# Designing a minibinder for a DUF1460 domain-containing protein

The target is a DUF1460 domain-containing protein from Verrucomicrobiota.

Target sequence: MDVLRDRYIEMDRYRGGQCTGDYLSRLHYLEDWLYDNDRRGLVEDLTRDLGGRSVPHSAREMSAGWRHYRYLAANRSLLGPLARMEANVSSRPLHEIPKSKVAGIESKLRSGDIIGIISRDRSGLYSTAHVGLALRTGDGVLHFMHASSPSNYGRVTVDLQLSKYLYRYRSDSGILVARPLR

Starting binder sequence: SEDDFYFFFSFIYFIFIQSSKGYEDDEDESLEDAIKSMKKLFKSMSPEDLKLLLDVLKKSFPGSKEFIEELASS

Predicted starting complex, target first:
Amino acid sequence: MDVLRDRYIEMDRYRGGQCTGDYLSRLHYLEDWLYDNDRRGLVEDLTRDLGGRSVPHSAREMSAGWRHYRYLAANRSLLGPLARMEANVSSRPLHEIPKSKVAGIESKLRSGDIIGIISRDRSGLYSTAHVGLALRTGDGVLHFMHASSPSNYGRVTVDLQLSKYLYRYRSDSGILVARPLR
Amino acid sequence: SEDDFYFFFSFIYFIFIQSSKGYEDDEDESLEDAIKSMKKLFKSMSPEDLKLLLDVLKKSFPGSKEFIEELASS
Repeated sequence: MDVLRDRYIEMDRYRGGQCTGDYLSRLHYLEDWLYDNDRRGLVEDLTRDLGGRSVPHSAREMSAGWRHYRYLAANRSLLGPLARMEANVSSRPLHEIPKSKVAGIESKLRSGDIIGIISRDRSGLYSTAHVGLALRTGDGVLHFMHASSPSNYGRVTVDLQLSKYLYRYRSDSGILVARPLR
Repeated sequence: SEDDFYFFFSFIYFIFIQSSKGYEDDEDESLEDAIKSMKKLFKSMSPEDLKLLLDVLKKSFPGSKEFIEELASS
């Protein structure tokens, strides 16, 4: 572990792969992380190829809920720049496979695929709300593996079949899919 | 390669650790702290789920098998 310390953990946590220590340069939003790493050739967004369609996009959770983020509450001068970063993220297309169609494409998913859970807000705008991995068990069922609720903080579990998991919450509208490029 | 190791680490950290913190700010300000968080994550998982995750990771990141095993060891 120490052999890796001097070089590189920051490359993929920060925009453009350069650690600056700057709070706003961190890739806080999944769709921003995916955009940055796709441009760097490290992941491939498969959502369109799997039949996903463009949805109205708004990544605003941090600026709207800034009081829940201790660092933002203590550094309110960041709210303007944060909103500009969010506007940039929101300006990019977001594609979604509606949850009603996920069962039909589970045969095309692979263990290790990144699954982003997309939610629709009251205004009809979409953003990523949660993330995990696809995992196919020996019986052939494609499960969602994720870090569950805050009551199970830090614990990763194999949850329901992905298509069934998506009906647990009404606000979950669908998914995006990305695949690590190896 | 070294880039494969760092992408794997960032991948797991982002997918499972950063996303699981909810509205709270990310408190891992150093590589050392992020590694500790990753080891704590693996230690907290059931042995069955950890085995499934490690099998997926080794298949997805074959160049990182030794690194993955190091992180999973307590």

All structures and binding outcomes here are computed predictions, not laboratory measurements.

## 1. What do E27->R, L41->G and L71->E do to the starting binder?

Predicted affinity stays about the same, so the starting design is kept. In a shifted pose, the binder's R27 only grazes the target, while E71 in helix 4 hydrogen-bonds to the backbone of target M1. Glycine in helix 2 gives up leucine's packing against target V156, a loss that may be minor or offset by the new contacts.

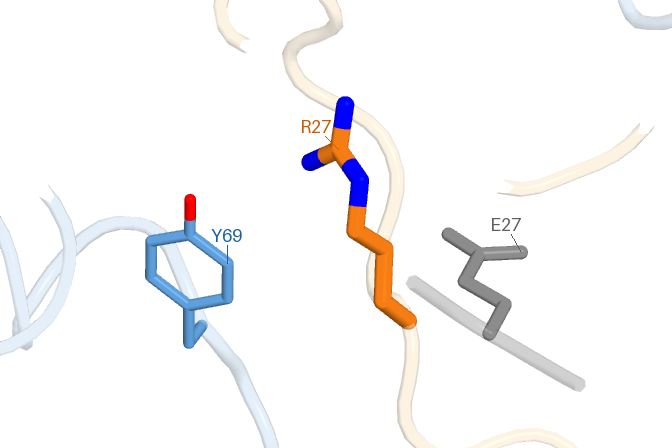
E27->R is shown near target Y69 with the old binder laid onto the new pose, the old side chain gray, the new one orange and the target blue. Throughout, dashed lines are the polar contacts of just the one model drawn; the text goes by what most predictions agree on, which may be fewer bonds.

## 2. How does a variant with F14->A, K21->I and M45->R fare?

The predicted effect is strongly negative. Alanine removes the helix 1 ring that rests against target L30 and W33, and the binder's I21 adds little. Arginine at loop position 45 trades a nonpolar contact with target V156 for a place beside the like-charged target R155. The pose shifts, and both lost packing and repulsion are plausible causes.

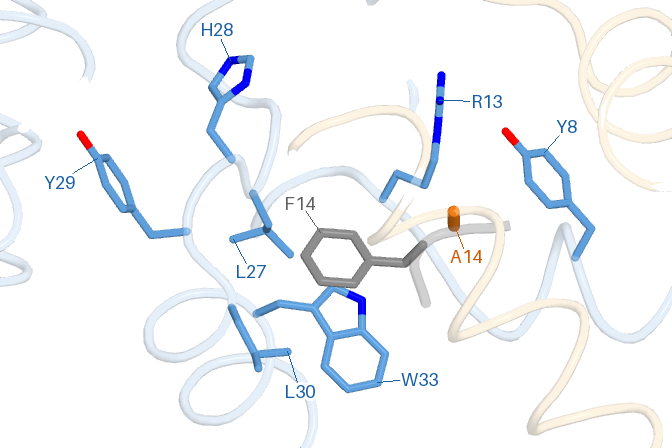
F14->A is shown with target residues including Y29, L30 and W33.

## 3. What follows from D28->E, L41->F and L71->A?

Predicted affinity decreases sharply. Binder loop position 28 loses its backbone hydrogen bond to target R13, F41 reaches target G154 as well as V156, and position 71 stays out of contact. As the pose shifts, binder I15 leaves target G132 and L133. The bulkier ring at 41 may be unseating the binder.

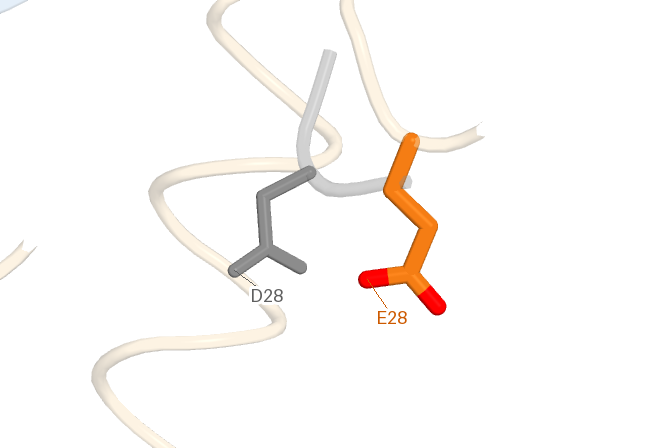
D28->E is shown with no target residue close enough to draw.

## 4. What happens with L31->Q, L52->V and L71->F?

This variant is less likely to bind, by the model. The binder's Q31 in helix 2 hydrogen-bonds to the backbone of target M1, L4 and R5 but loses contact with I9. Binder V52 still meets target L135, and the new phenylalanine makes no lasting contact. Elsewhere, binder D25 loses hydrogen bonds to target Y23 and Y71, which may outweigh the gains.

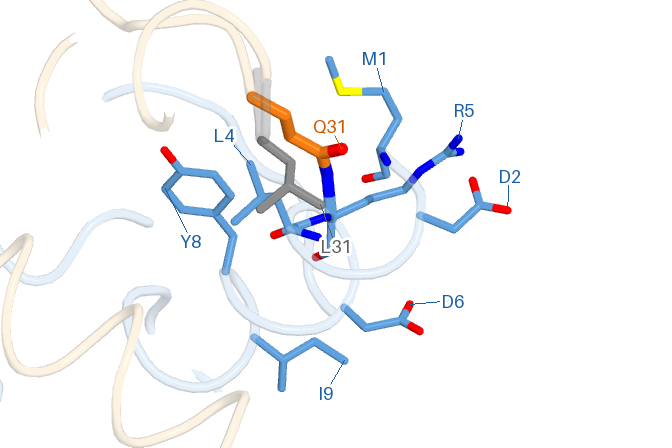
L31->Q is shown with target residues including M1, L4, R5 and Y8.

## 5. How do F8->L, L31->Y and S46->E affect the design?

Predicted affinity increases, and this becomes the best design so far. Where serine at binder loop position 46 only brushes target R155, glutamate forms a salt bridge. Binder Y31 stays against target R5, and the new leucine has no steady contact. Binder S10 also gains a hydrogen bond to target W33. The charge pairing is a likely contributor, though it is not tested alone.

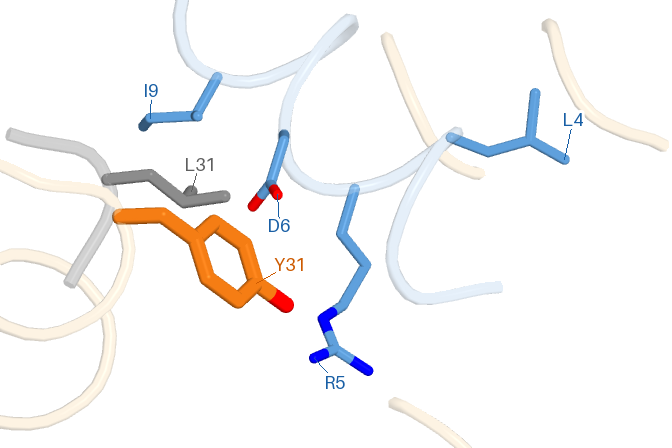
L31->Y is shown with target L4, R5, D6 and I9.

## 6. What comes of F7->L and F11->Y?

The predicted effect is neutral, and neither change is kept. In helix 1, L7 holds on to target L42 and P180 but no longer reaches W33 or N37. Binder Y11 preserves the packing against target I114 and L133 and adds a hydrogen bond to the G112 backbone. That gain may balance the reduced packing at 7 and the loss of binder D4's salt bridge to target R182.

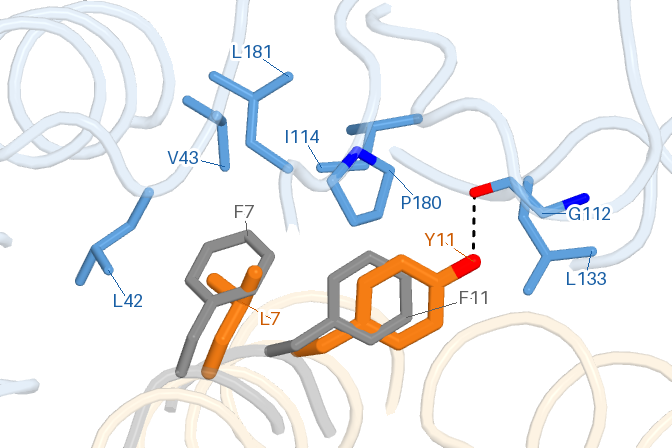
F7->L and F11->Y are shown with target residues including L42, G112, I114, L133 and P180.

## 7. What do S19->H and M45->Y do?

They make the design far less likely to bind, by the model. The binder's H19 hydrogen-bonds to target H130 and lies against V131, while binder Y45 retains the contact with target V156. Elsewhere, binder F16 leaves target M145 and binder D49 loses its hydrogen bond to target V158. The added rings may fit only at the expense of other contacts.

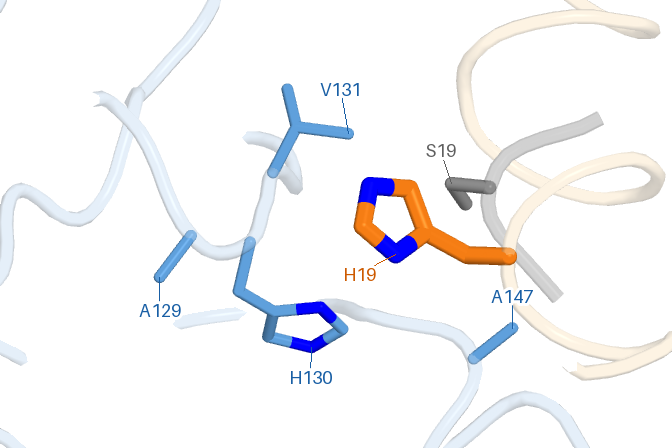
S19->H is shown with target A129, H130, V131 and A147.

## 8. How does the binder respond to D25->R, L53->V and S60->E?

Its predicted affinity decreases greatly. Reversing the charge at loop position 25 removes a salt bridge to target R26 and puts a positive side chain where a negative one seems better suited. In helix 3, the smaller V53 still meets target M145, and E60 only skims the surface. Binder D4 also loses its salt bridge to target R182, so several losses may contribute.

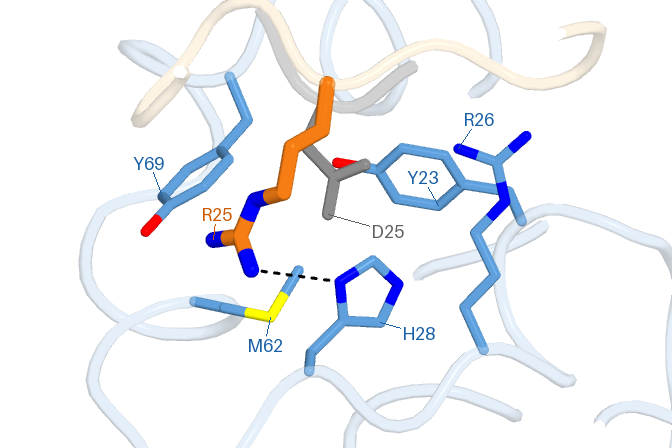
D25->R is shown with target Y23, R26, H28, M62 and Y69.

## 9. What is the effect of S19->Q, S20->A and E29->I?

The predicted effect is positive, and all three changes carry forward. Near the end of helix 1, glutamine settles against target V131 and alanine against target G154, where the serines make only glancing contacts. The binder's I29 just brushes target Y8. A closer fit at this end of the helix may explain the gain, but no single change can take the credit.

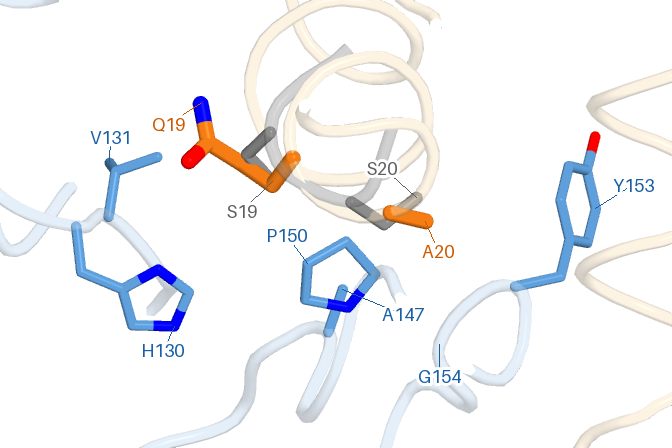
S20->A and S19->Q are shown with target residues including V131, A147 and G154.

## 10. Where do E27->P, Y31->L and L53->N lead?

The variant is far less likely to bind, by the model, and cannot be placed reliably on the target. In the best design so far, binder E27 pairs with target R70, binder Y31 lies against target R5 and Y8, and binder L53 meets target M145. Proline removes a charge and constrains the loop, while asparagine makes a nonpolar contact site polar. Either could hurt, but there are no dependable new contacts to check.

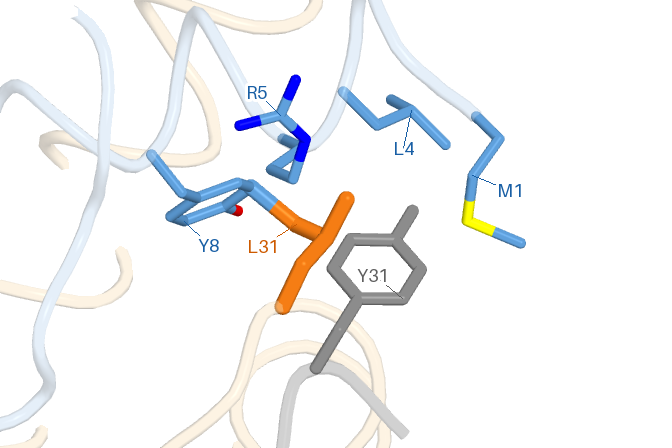
Y31->L is shown with target M1, L4, R5 and Y8.

## 11. What happens with S30->T and S60->L?

Predicted affinity increases, making this the best design so far. Leucine at position 60 in helix 3 nestles against target P180 and R182, where serine makes little contact. A nonpolar side chain suits both a proline ring and the hydrocarbon stem of arginine. Binder T30 has no steady contact, so the new packing is the more visible explanation, although the changes are not tested apart.

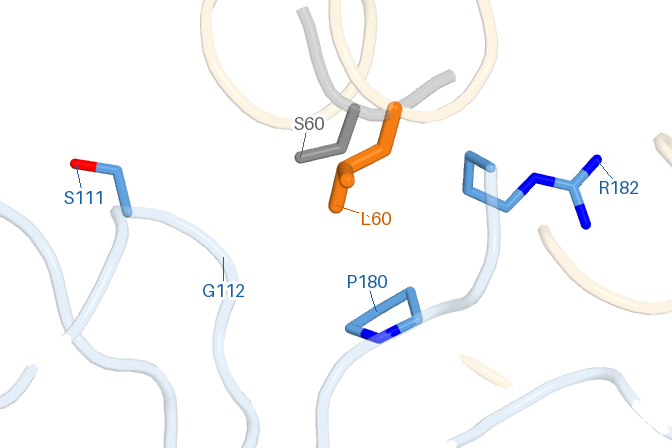
S60->L is shown with target S111, G112, P180 and R182.

## 12. How does a variant with Y13->D and F16->N fare?

The predicted effect is large and negative. The binder's F16 fits among target L133, M145, H146 and V156, and the small, polar asparagine keeps none of these contacts. Binder D13 gains a salt bridge to target R7, but the pose shifts and binder F7 leaves target W33 and L42. The new charge pair apparently cannot replace the lost hydrophobic packing.

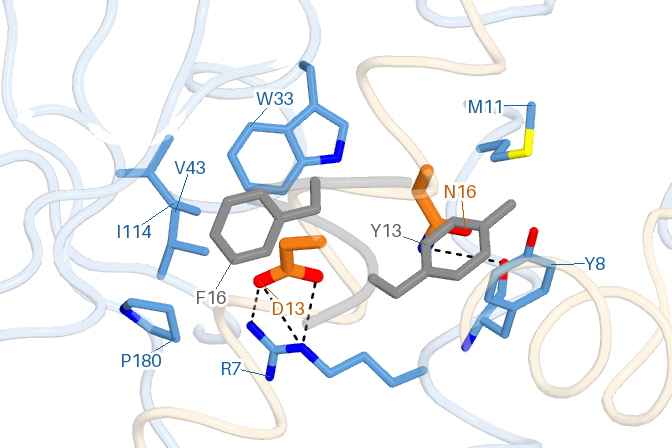
F16->N and Y13->D are shown, the old binder laid onto the new pose, with target residues including R7, M11 and W33.

## 13. What do Y6->K and F7->L do together?

Predicted affinity decreases. Neither residue at binder position 6 contacts the target steadily. The binder's F7 spans target W33, N37, L42, V43 and P180, whereas leucine reaches only L42. Leucine is tolerated in variant 6, so the Y11 there may compensate for it, or the lysine here may carry its own cost.

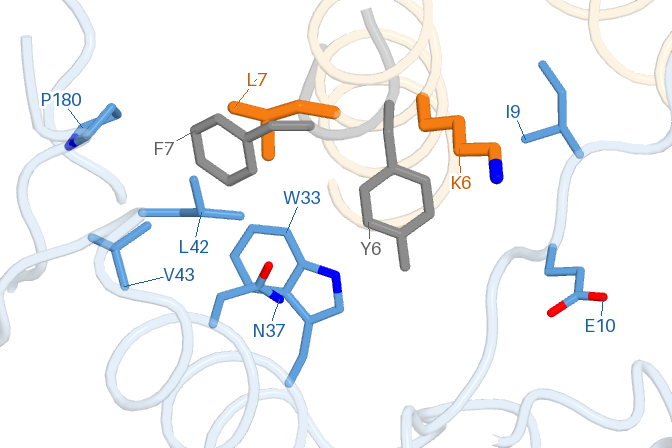
F7->L and Y6->K are shown with target residues including W33, N37, L42, V43 and P180.

## 14. What follows from F9->R and D49->K?

By the model, binding becomes much less likely. The binder's R9 gains a salt bridge to target E10, but lysine in helix 3 loses aspartate's packing against target V158 and its hydrogen bond to that residue's backbone. The pose also shifts. Lysine's side chain cannot accept a hydrogen bond as aspartate's does, which may be part of the cost.

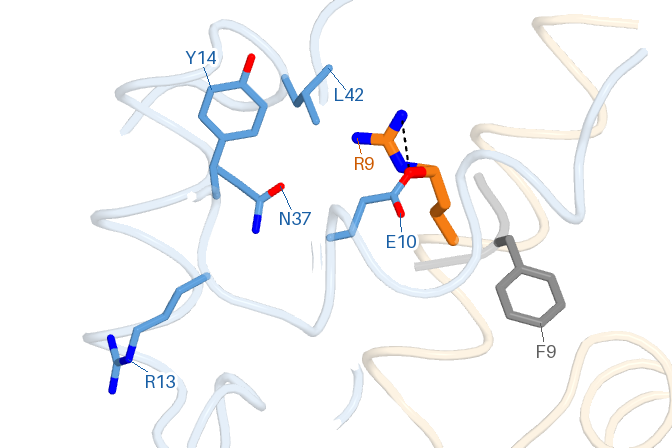
F9->R is shown with target E10, R13, Y14, N37 and L42.

## 15. How do F11->D, Y13->R and Q19->Y affect the design?

Predicted affinity decreases steeply. Aspartate removes the ring that lies against target I114 and L133 and, in a shifted pose, sits near the negative target D12. The binder's R13 likewise approaches the target's own R13. Binder Y19 meets target H130 and V131, but lost hydrophobic contact and charge repulsion probably dominate.

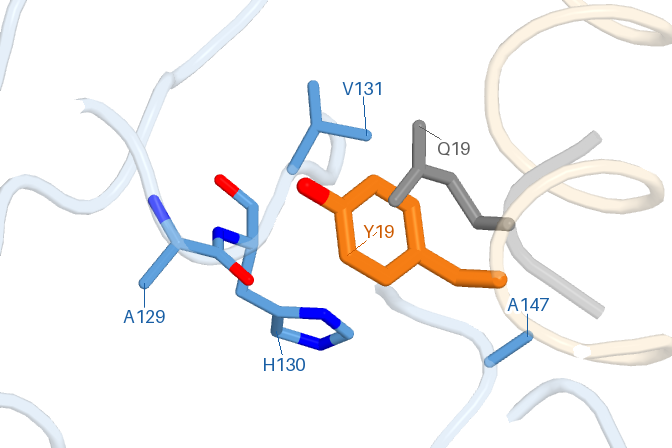
Q19->Y is shown with target A129, H130, V131 and A147.

## 16. What comes of Y6->W and V56->R?

The predicted effect is strongly negative. The binder's W6 only brushes target L4 and R7. In helix 3, arginine keeps valine's contact with target S111, hydrogen-bonds to its backbone and reaches G112. These local contacts do not explain the drop, though binder Q18 and D25 lose hydrogen bonds to target R26 elsewhere.

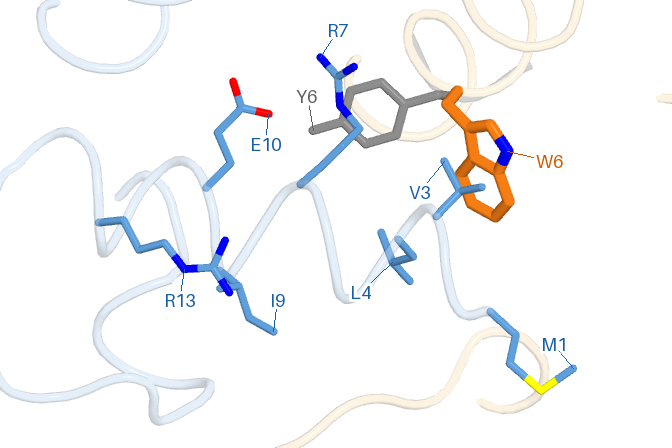
Y6->W is shown with target residues including V3, L4 and R7.

## 17. What is the effect of Y6->N and F9->A?

The design is less likely to bind, by the model. Neither original ring in helix 1 contacts the target steadily, and the replacements add almost nothing. Farther away, binder D25 and D26 lose contact with target Y23. The rings might support the binder's own fold, but the contacts leave the cause unclear.

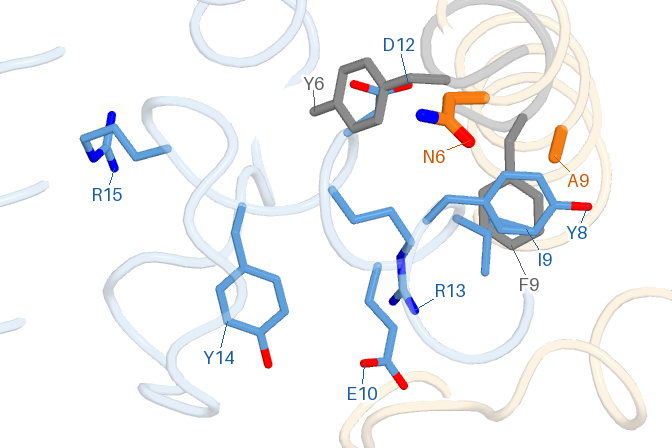
Y6->N and F9->A are shown with target residues including Y8, E10 and R13.

## 18. How does the binder respond to G22->A, L52->H and L53->F?

Predicted affinity is essentially unchanged, and the changes are not kept. The binder's loop residue A22 only grazes the target. Histidine preserves the contact with target L135 and adds V158, while phenylalanine stays against target M145. Although the pose shifts, this part of helix 3 seems to tolerate rings that maintain its packing.

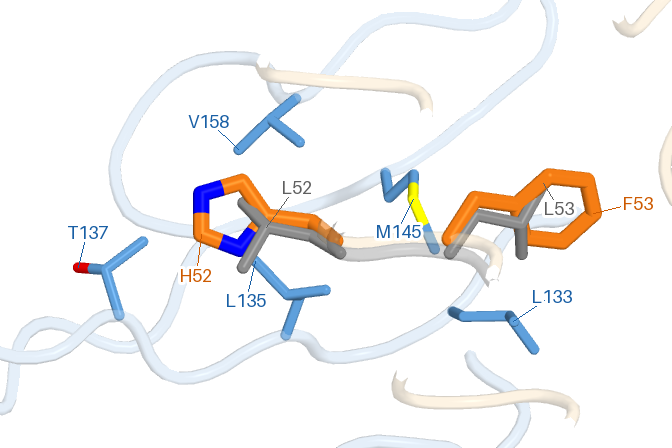
L52->H and L53->F are shown with target L133, L135, T137, M145 and V158.

## The best design overall

Variant 11 is the best, carrying F8->L, S19->Q, S20->A, E29->I, S30->T, L31->Y, S46->E and S60->L. By the model, it is far more likely to bind than the starting design, and its interface is predicted with confidence.

Final binder sequence: SEDDFYFLFSFIYFIFIQQAKGYEDDEDITYEDAIKSMKKLFKSMEPEDLKLLLDVLKKLFPGSKEFIEELASS

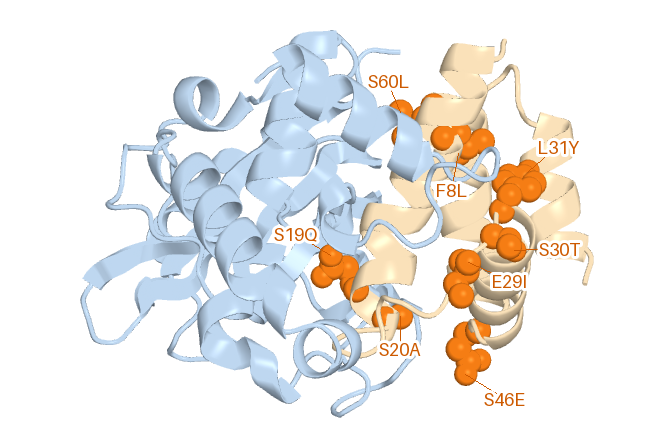
The final complex is shown with the target pale blue, the binder pale orange and the side chains that differ from the start as orange spheres.

## What this target wants from a binder

The predictions favor a large hydrophobic face on helix 1: F7 and F14 around target W33, F11 and I15 against target I114 and L133, and F16 against target M145 and V156. They also favor a close fit nearby, with binder Q19 on target V131, A20 on target G154, M45 on target V156, leucine or phenylalanine at 53 on target M145, and L60 on target P180. Because changes come in groups, each preference is an inference.

Around this core, the predictions favor acidic binder residues facing the target's arginines: D4 with R182, D26 and E27 with R70, and E46 with R155. Binder D25 and D49 add hydrogen bonds.

The changes to avoid are those seen in the variants predicted to be weakest: small or polar replacements for binder F11, F14 or F16, positive charges at 25, 45, 49 or 56, rings at 19, and a smaller or polar side chain at 53. A new hydrogen bond or salt bridge appears to be a poor trade when the hydrophobic core gives way.